The target is a glyoxalase from Thalassobacter.

Target sequence: MTFIPGTILWTELMTSDPHAAAAYYNRTAGWTVEEVDMGTGPYHVARIGDTMVAGIMGMPEGMEDVEPYWLSYIGVQDVDATAAEAEAAGATIIQPPFEVQGVGRMTILKDPFGAQIAYMTPSG

Starting antibody Fv, numbered sequentially along each chain: VH: EVQLVESGGGLVQPGGSLRLSCAASEFNILDFLMSWVRQAPGKGLEWVSVIINFRGTNYADSVKGRFTISRDSSKNTLYLQMNSLRAEDTAVYYCARAKGVGFFLYWGQGTLVTVSS VL: DIQMTQPPSPLFASVGDRVTITCRASQSISNKLAWYQQKPGKAPKLLIYKASNLESGVPSRFSGSGSETEFTLTISSLQPDDFATYYCQQAKKATFTFGQGTKVEIK

Structure prediction before any mutation:
Amino acid sequence: MTFIPGTILWTELMTSDPHAAAAYYNRTAGWTVEEVDMGTGPYHVARIGDTMVAGIMGMPEGMEDVEPYWLSYIGVQDVDATAAEAEAAGATIIQPPFEVQGVGRMTILKDPFGAQIAYMTPSG
Amino acid sequence: EVQLVESGGGLVQPGGSLRLSCAASEFNILDFLMSWVRQAPGKGLEWVSVIINFRGTNYADSVKGRFTISRDSSKNTLYLQMNSLRAEDTAVYYCARAKGVGFFLYWGQGTLVTVSS
Amino acid sequence: DIQMTQPPSPLFASVGDRVTITCRASQSISNKLAWYQQKPGKAPKLLIYKASNLESGVPSRFSGSGSETEFTLTISSLQPDDFATYYCQQAKKATFTFGQGTKVEIK
Repeated sequence: MTFIPGTILWTELMTSDPHAAAAYYNRTAGWTVEEVDMGTGPYHVARIGDTMVAGIMGMPEGMEDVEPYWLSYIGVQDVDATAAEAEAAGATIIQPPFEVQGVGRMTILKDPFGAQIAYMTPSG
Repeated sequence: EVQLVESGGGLVQPGGSLRLSCAASEFNILDFLMSWVRQAPGKGLEWVSVIINFRGTNYADSVKGRFTISRDSSKNTLYLQMNSLRAEDTAVYYCARAKGVGFFLYWGQGTLVTVSS
Repeated sequence: DIQMTQPPSPLFASVGDRVTITCRASQSISNKLAWYQQKPGKAPKLLIYKASNLESGVPSRFSGSGSETEFTLTISSLQPDDFATYYCQQAKKATFTFGQGTKVEIK
């Protein structure tokens, strides 16, 4: 089954208090949040029923002063082409297109309006 | 009904390669934690590899560097590329879908890989 | 990796017995523990998740308890269908290790 280009395929919250955020979104969105250690500490996965719907993680080390933020991943057919078009349209490349083994190919940008966004092409 | 169907098993010589497939139906594999679990003849279950959406992949130490888990979202199919195969890799390989993060509720029927000279 | 240890197989029992199977983790896994049942030639079947939650469709004679490093699967009154191998598995770390299995055999 193919994804629908232009839709958000994943979103994740970076926050100073993942546990408090999990409780908040359980109350407001009905998320069941569970954690798993991916080798560098816990990552929090939100689900509705059996379906994973979002991620929650702590702020990266050294970024305690950065305000909490969401990062969304827009699905596209060719992330390399999308990154080039976005840059030509005024975006700043934060992370050029890169492969996440087995998952897909991604890029992280700051759009011309100052917002951070990711694009990805799922593998296949 | 959720279904997982493994294929690609067979007989291979030590040092050889195989790619296993797991065709998923009735759900989108992008929305779930997917895993490979194996069982050598007469032995217990051994976790092999996992792919978690947008968090990446992980591997048992026994296969790290030799096996690669991947997926093709356009075919709703999970893969396990197995390289540099050894006799101890002989097993039935199961594809599994988690309930949440690591409780494997749905399993395929398994596919047999035999590594023998 | 987190090592999961189960008692030696087989465990001999009769229909009607109360059967307990233990599982020990090499470090704390909170409640992130699953129990599976497997019969020869079949894929494993999830029985218990989060140490004590009974999966839908699993008979109520199965129960799970414990936390941190010590866990128990209990079958309150063993039935003929329950002669099988039982595995514990941790879900705290994304290395999802299994115990060696405990086979319940007819006495």

All structures and binding outcomes here are computer predictions, not measurements.

## Mutant 1

Heavy V101 in CDR-H3 touches target E34, V36 and V45, and light A94 touches target M38 and bonds to the D37 backbone. What happens to predicted binding with heavy V101G and light A94R?

Result: It likely falls sharply, and the starting design stays. No reliable binding pose emerges. Lost valine packing or arginine crowding could be responsible.

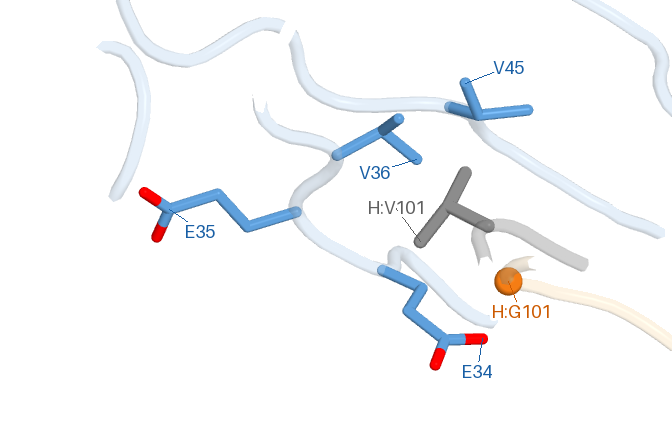
Heavy V101G beside target E34, V36 and V45, with the old side chain gray, the new one orange and target residues blue. Only one of the repeated predictions is pictured each time, with dashes for its possible hydrogen bonds; the text follows the consensus of the predictions, so the two can differ.

## Mutant 2

Heavy L33 in CDR-H1 grazes target M52, while heavy R55 in CDR-H2 pairs with target E12 and touches Y43. Characterise the predicted outcome of heavy L33F with R55I.

Result: Improved binding, making this the best design so far. Heavy F33 meets target V36 and V45, and heavy I55 meets W10, Y43 and V45. Covering this hydrophobic surface may outweigh the lost salt bridge, though neither substitution is tested alone.

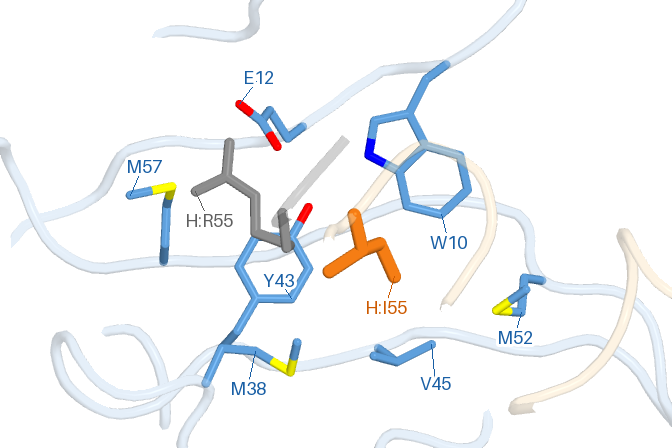
Heavy R55I among target W10, E12, Y43 and V45.

## Mutant 3

Heavy G56 in CDR-H2 lightly brushes target M38 and V103. Does G56K strengthen the predicted hold?

Result: No, binding gets weaker, and glycine stays. Lysine reaches target M38 and Y43, but heavy F54 loses W10 and heavy I55 loses Y43. A side chain here may displace its neighbours.

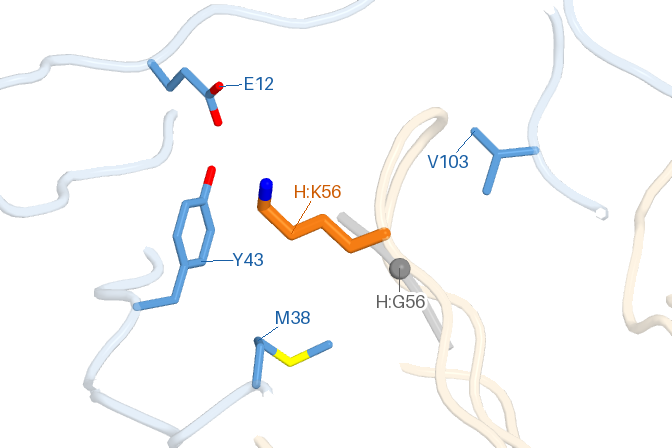
Heavy G56K near target M38, Y43 and V103.

## Mutant 4

Heavy F33 rests against target V36 and V45, and heavy T57 in CDR-H2 hydrogen-bonds to target Q101. What do heavy F33L and T57L do to the complex's predicted strength?

Result: Nothing notable, so neither is kept. Heavy L33 only grazes target M52, and heavy L57 touches Q101 and G102 without the hydrogen bond. A regained salt bridge from heavy R97 to target D50 may help compensate.

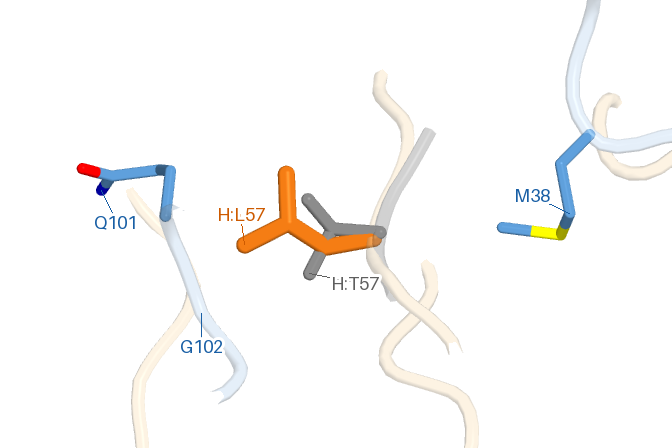
Heavy T57L beside target Q101 and G102.

## Mutant 5

Heavy F33 covers target V36 and V45, while heavy G56 hardly reaches M38 and V103. Could heavy F33D with G56L cost the binder some grip?

Result: Yes, the predicted grip loosens greatly, and both are dropped. Heavy D33 pairs with target R47 but leaves the valines. Heavy L56 touches target M38 and Y43, while heavy I55 loses W10 and Y43. Both substitutions plausibly disrupt hydrophobic packing.

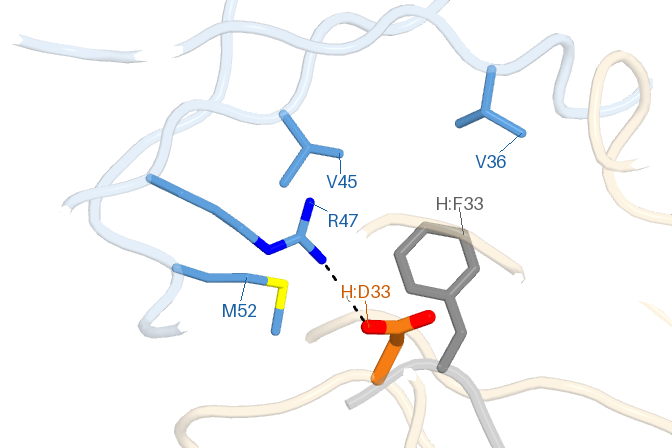
Heavy F33D near target V36, V45 and R47.

## Mutant 6

Heavy T57 touches and hydrogen-bonds to target Q101. Is T57Y likely to strengthen binding?

Result: No, it probably weakens it, so threonine stays. Tyrosine lies against target V100 instead, and heavy Y59 and I69 also lose their bonds to Q101. The ring may be too bulky here.

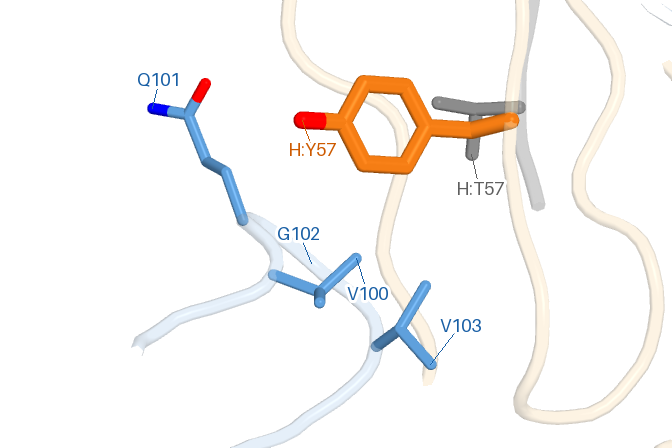
Heavy T57Y beside target V100 and Q101.

## Mutant 7

Heavy I51 in CDR-H2 sits against target G102. What happens to predicted binding with I51E?

Result: It likely goes down, and isoleucine stays. Glutamate only skims target M1, and heavy T57, Y59 and I69 lose their bonds to Q101. A negative charge may unsettle the fit against this target loop.

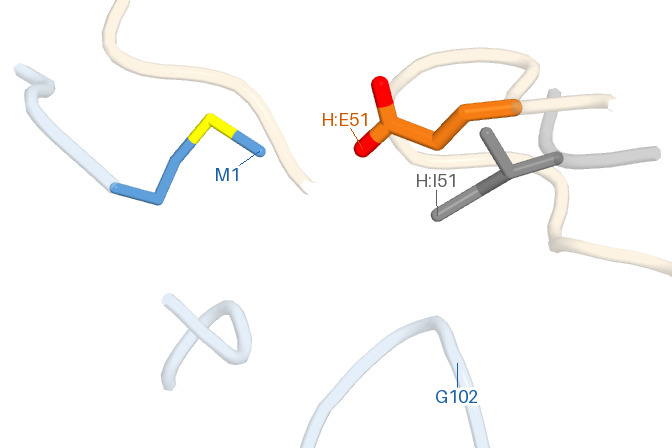
Heavy I51E near target M1 and G102.

## Mutant 8

Heavy N58 in CDR-H2 makes faint contact with target M38. Characterise the predicted outcome of N58Y.

Result: Impaired binding, so asparagine stays. Tyrosine presses against target M38, but heavy I51 leaves G102, and heavy T57 and Y59 stop bonding to Q101. Accommodating the ring probably shifts CDR-H2.

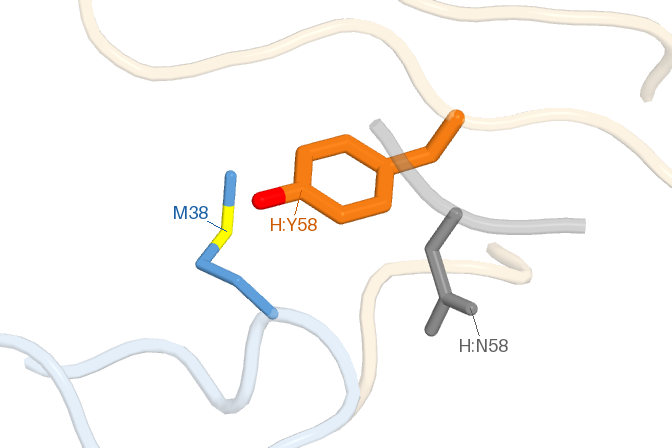
Heavy N58Y beside target M38.

## Mutant 9

Heavy D31 in CDR-H1 sits at the fringe of target R47, D50 and M52. Does D31L strengthen the predicted hold?

Result: No, binding gets weaker, and aspartate stays. Leucine touches target T51 and bonds backbone to backbone with M52, while heavy T57 loses its bond to Q101. The contacts offer no clear explanation.

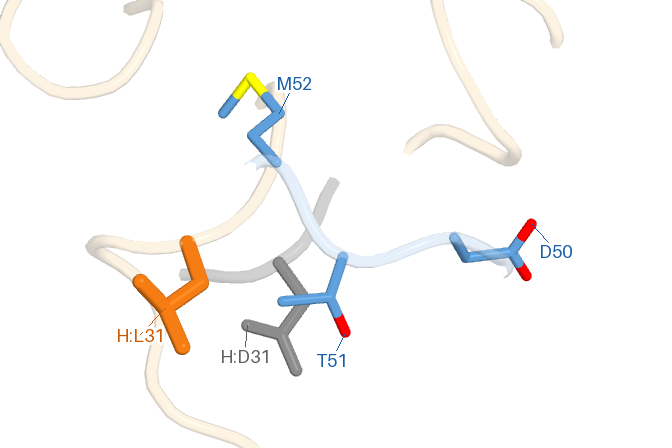
Heavy D31L near target D50, T51 and M52.

## Mutant 10

Heavy T57 makes its hydrogen bond with target Q101. What does T57H do to the complex's predicted strength?

Result: It weakens it, and threonine stays. Histidine bonds to the target G102 backbone, but heavy Y59 and I69 lose Q101. Rings seem to fit poorly here. Lost Q101 bonds cannot be the whole reason, since the neutral mutant containing T57L also loses them.

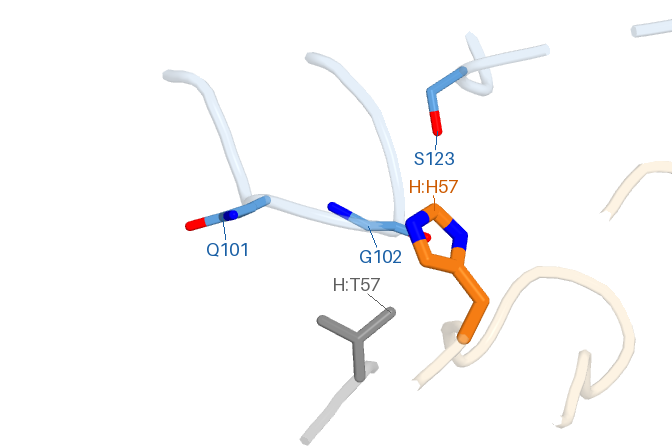
Heavy T57H beside target Q101 and G102.

## Mutant 11

Heavy F54 in CDR-H2 nestles among target M1, L9, W10, M120 and P122, and heavy V101 touches E34, V36 and V45. Could heavy F54I with V101R cost some grip?

Result: Yes, the predicted grip loosens greatly, and neither is kept. Heavy I54 shifts toward target Y73, V103 and M106, leaving M1, L9 and P122. Heavy R101 forms a salt bridge with target E34 but leaves both valines. Either substitution could be responsible.

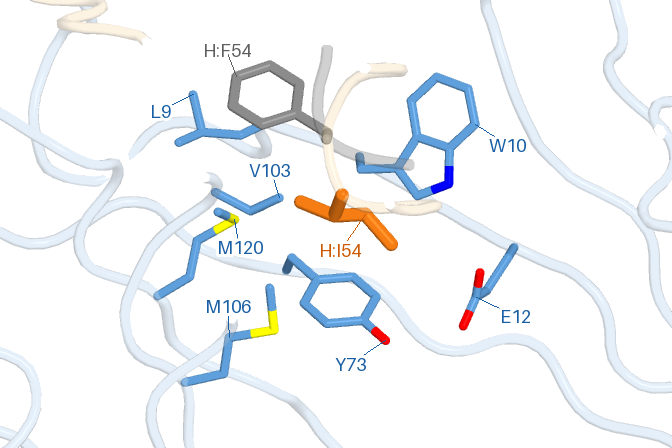
Heavy F54I among target L9, W10, Y73, V103, M106 and M120.

## Mutant 12

Heavy L30 in CDR-H1 leans on target M1. Is L30F likely to strengthen binding?

Result: No, it is probably neutral, and leucine stays. Phenylalanine touches the same methionine, so its extra bulk apparently adds little.

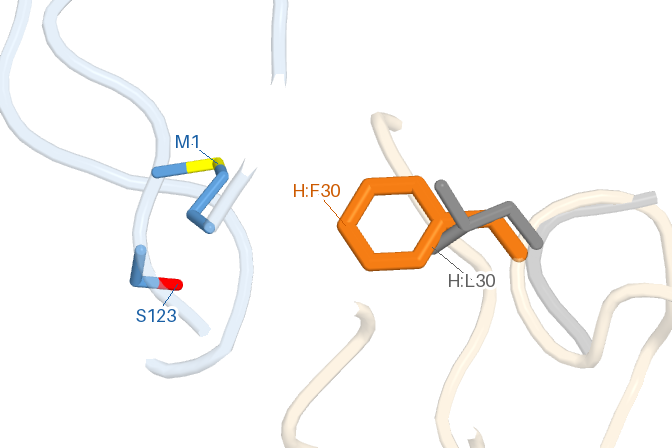
Heavy L30F beside target M1.

## Mutant 13

Heavy F32 in CDR-H1 touches target D50, and light F96 in CDR-L3 touches target V36. What happens to predicted binding with heavy F32N and light F96Y?

Result: It likely goes up, giving a new best design so far. Heavy N32 only grazes target M52, and light Y96 hardly reaches V36. However, heavy N58 and R71 gain bonds to the backbones of target M38 and S123, respectively. The benefit may be indirect and cannot be assigned to either substitution.

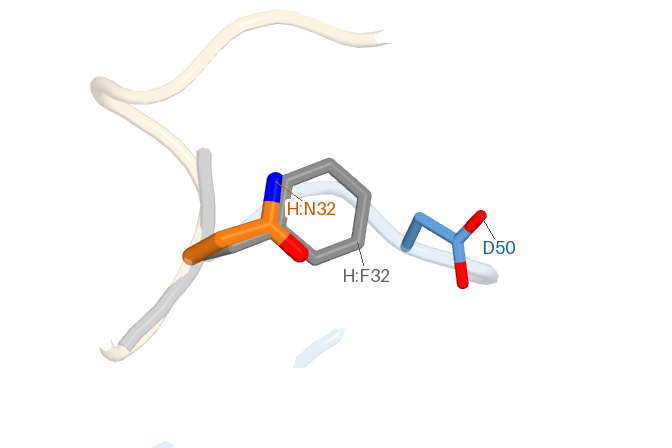
Heavy F32N near target D50.

## Mutant 14

Heavy I51 contacts target G102, and heavy F54 contacts M1, L9, W10 and M120. Characterise the predicted outcome of heavy I51Y with F54V.

Result: Severely impaired binding, so both are dropped. Heavy Y51 finds no lasting partner, heavy V54 loses target L9, and heavy T57 and Y59 lose their bonds to Q101. Tyrosine may be too large, or valine too short.

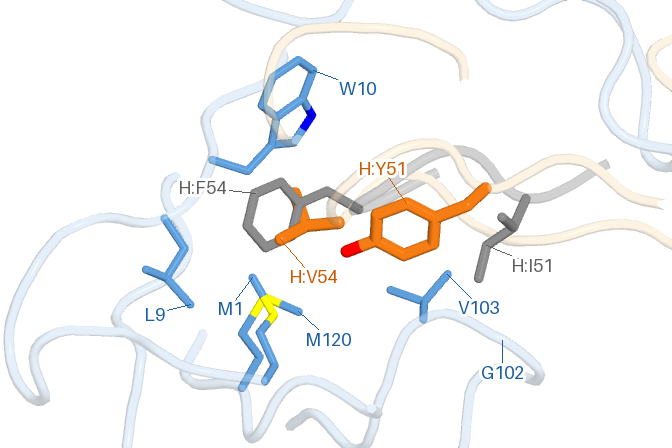
Heavy F54V and I51Y near target M1, L9, W10, G102 and M120.

## Mutant 15

Light K93 in CDR-L3 lies against target D37. Does K93G strengthen the predicted hold?

Result: No, binding gets weaker, and lysine stays. Glycine scarcely reaches target D37, and heavy N58 loses its bond to M38. A long, positive side chain probably suits the acidic partner better.

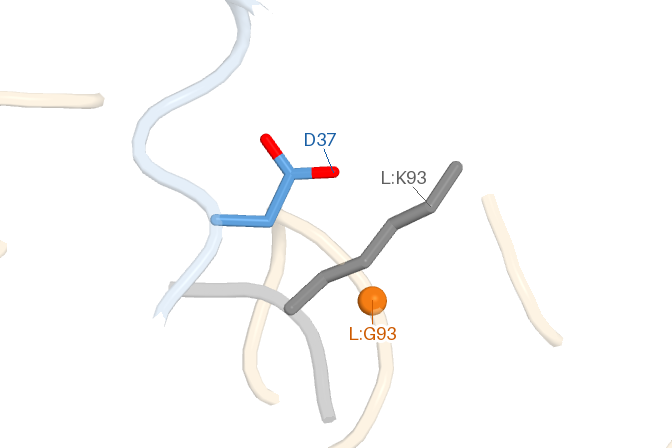
Light K93G beside target D37.

## Mutant 16

Heavy V101 touches target E34 and V36, and its backbone bonds to E34. What does V101E do to the complex's predicted strength?

Result: It strengthens it, and becomes the best design so far. Glutamate lies along target E34 and E35 and bonds to the E35 backbone, while heavy D31 gains bonds to target R47 and M52. These may outweigh the nearby like charges. The E35 bond alone is no guarantee, as arginine also makes it in mutant 11.

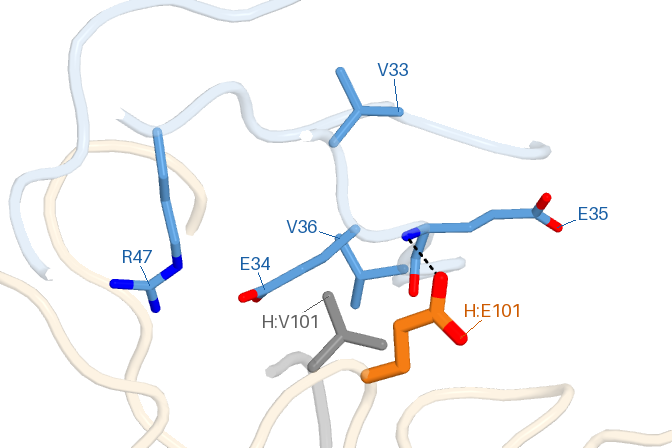
Heavy V101E beside target E34, E35 and V36.

## Mutant 17

Heavy I51 meets target G102, while heavy F54 meets M1, L9, W10 and M120. Could heavy I51H with F54M cost some grip?

Result: No, the predicted grip stays about the same, and neither is kept. Heavy H51 adds a bond to the target G102 backbone, and heavy M54 retains M1, W10 and M120. Flexible methionine may stand in for the ring, or histidine may offset a loss.

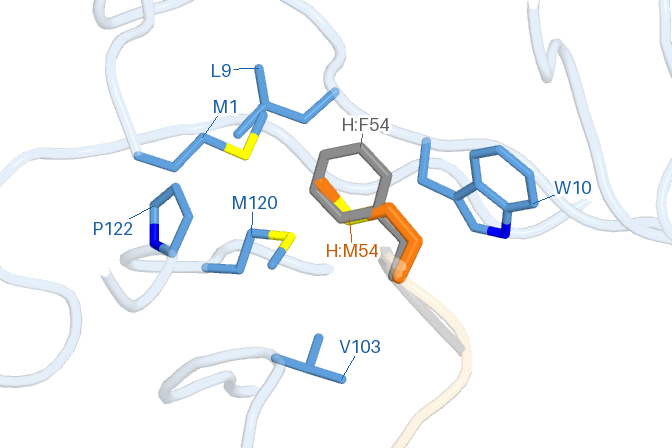
Heavy F54M among target M1, L9, W10 and M120.

## The final design

Mutant 16 is the best overall, carrying heavy F32N, L33F, R55I and V101E with light F96Y. It is predicted to bind far better than the starting design, with a confidently modelled interface.

Final sequence: VH: EVQLVESGGGLVQPGGSLRLSCAASEFNILDNFMSWVRQAPGKGLEWVSVIINFIGTNYADSVKGRFTISRDSSKNTLYLQMNSLRAEDTAVYYCARAKGEGFFLYWGQGTLVTVSS VL: DIQMTQPPSPLFASVGDRVTITCRASQSISNKLAWYQQKPGKAPKLLIYKASNLESGVPSRFSGSGSETEFTLTISSLQPDDFATYYCQQAKKATYTFGQGTKVEIK

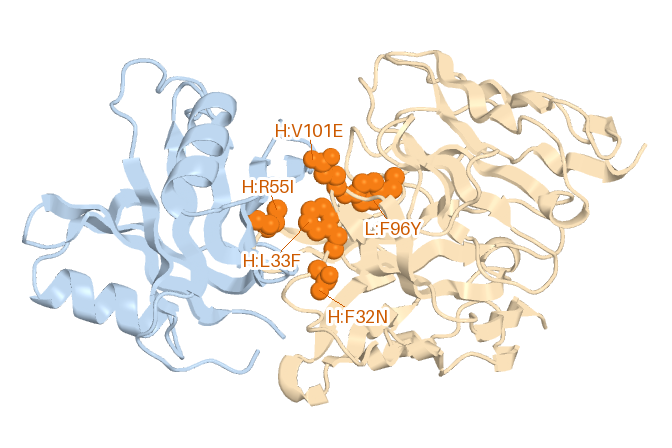
The final complex, with the target pale blue, the binder pale orange and side chains that differ from the start as orange spheres.

## What this target wants

The predictions favor hydrophobic side chains over the target's strands: heavy F54 against L9, W10 and M120, heavy I55 against W10, Y43 and V45, and heavy F33 against V36, V45 and M52. In paired substitutions, methionine at heavy 54 and leucine at heavy 33 appear tolerable.

Around this core, they favor mostly polar partners. Heavy T57 and Y59 bond to target Q101, with heavy I51 against G102. Heavy D31, N58, R71 and E101 bond to the target backbone, light K93 pairs with target D37, and light A94 bonds to that residue's backbone.

The predictions argue against replacing heavy G56 or D31 as tried here, rings at heavy 57 or 58, glutamate at heavy 51 and glycine at light 93. Valine or isoleucine at heavy 54 is also suspect, though tested only in pairs. A new salt bridge or extra contact is not enough in itself, and often comes at the expense of neighbouring contacts.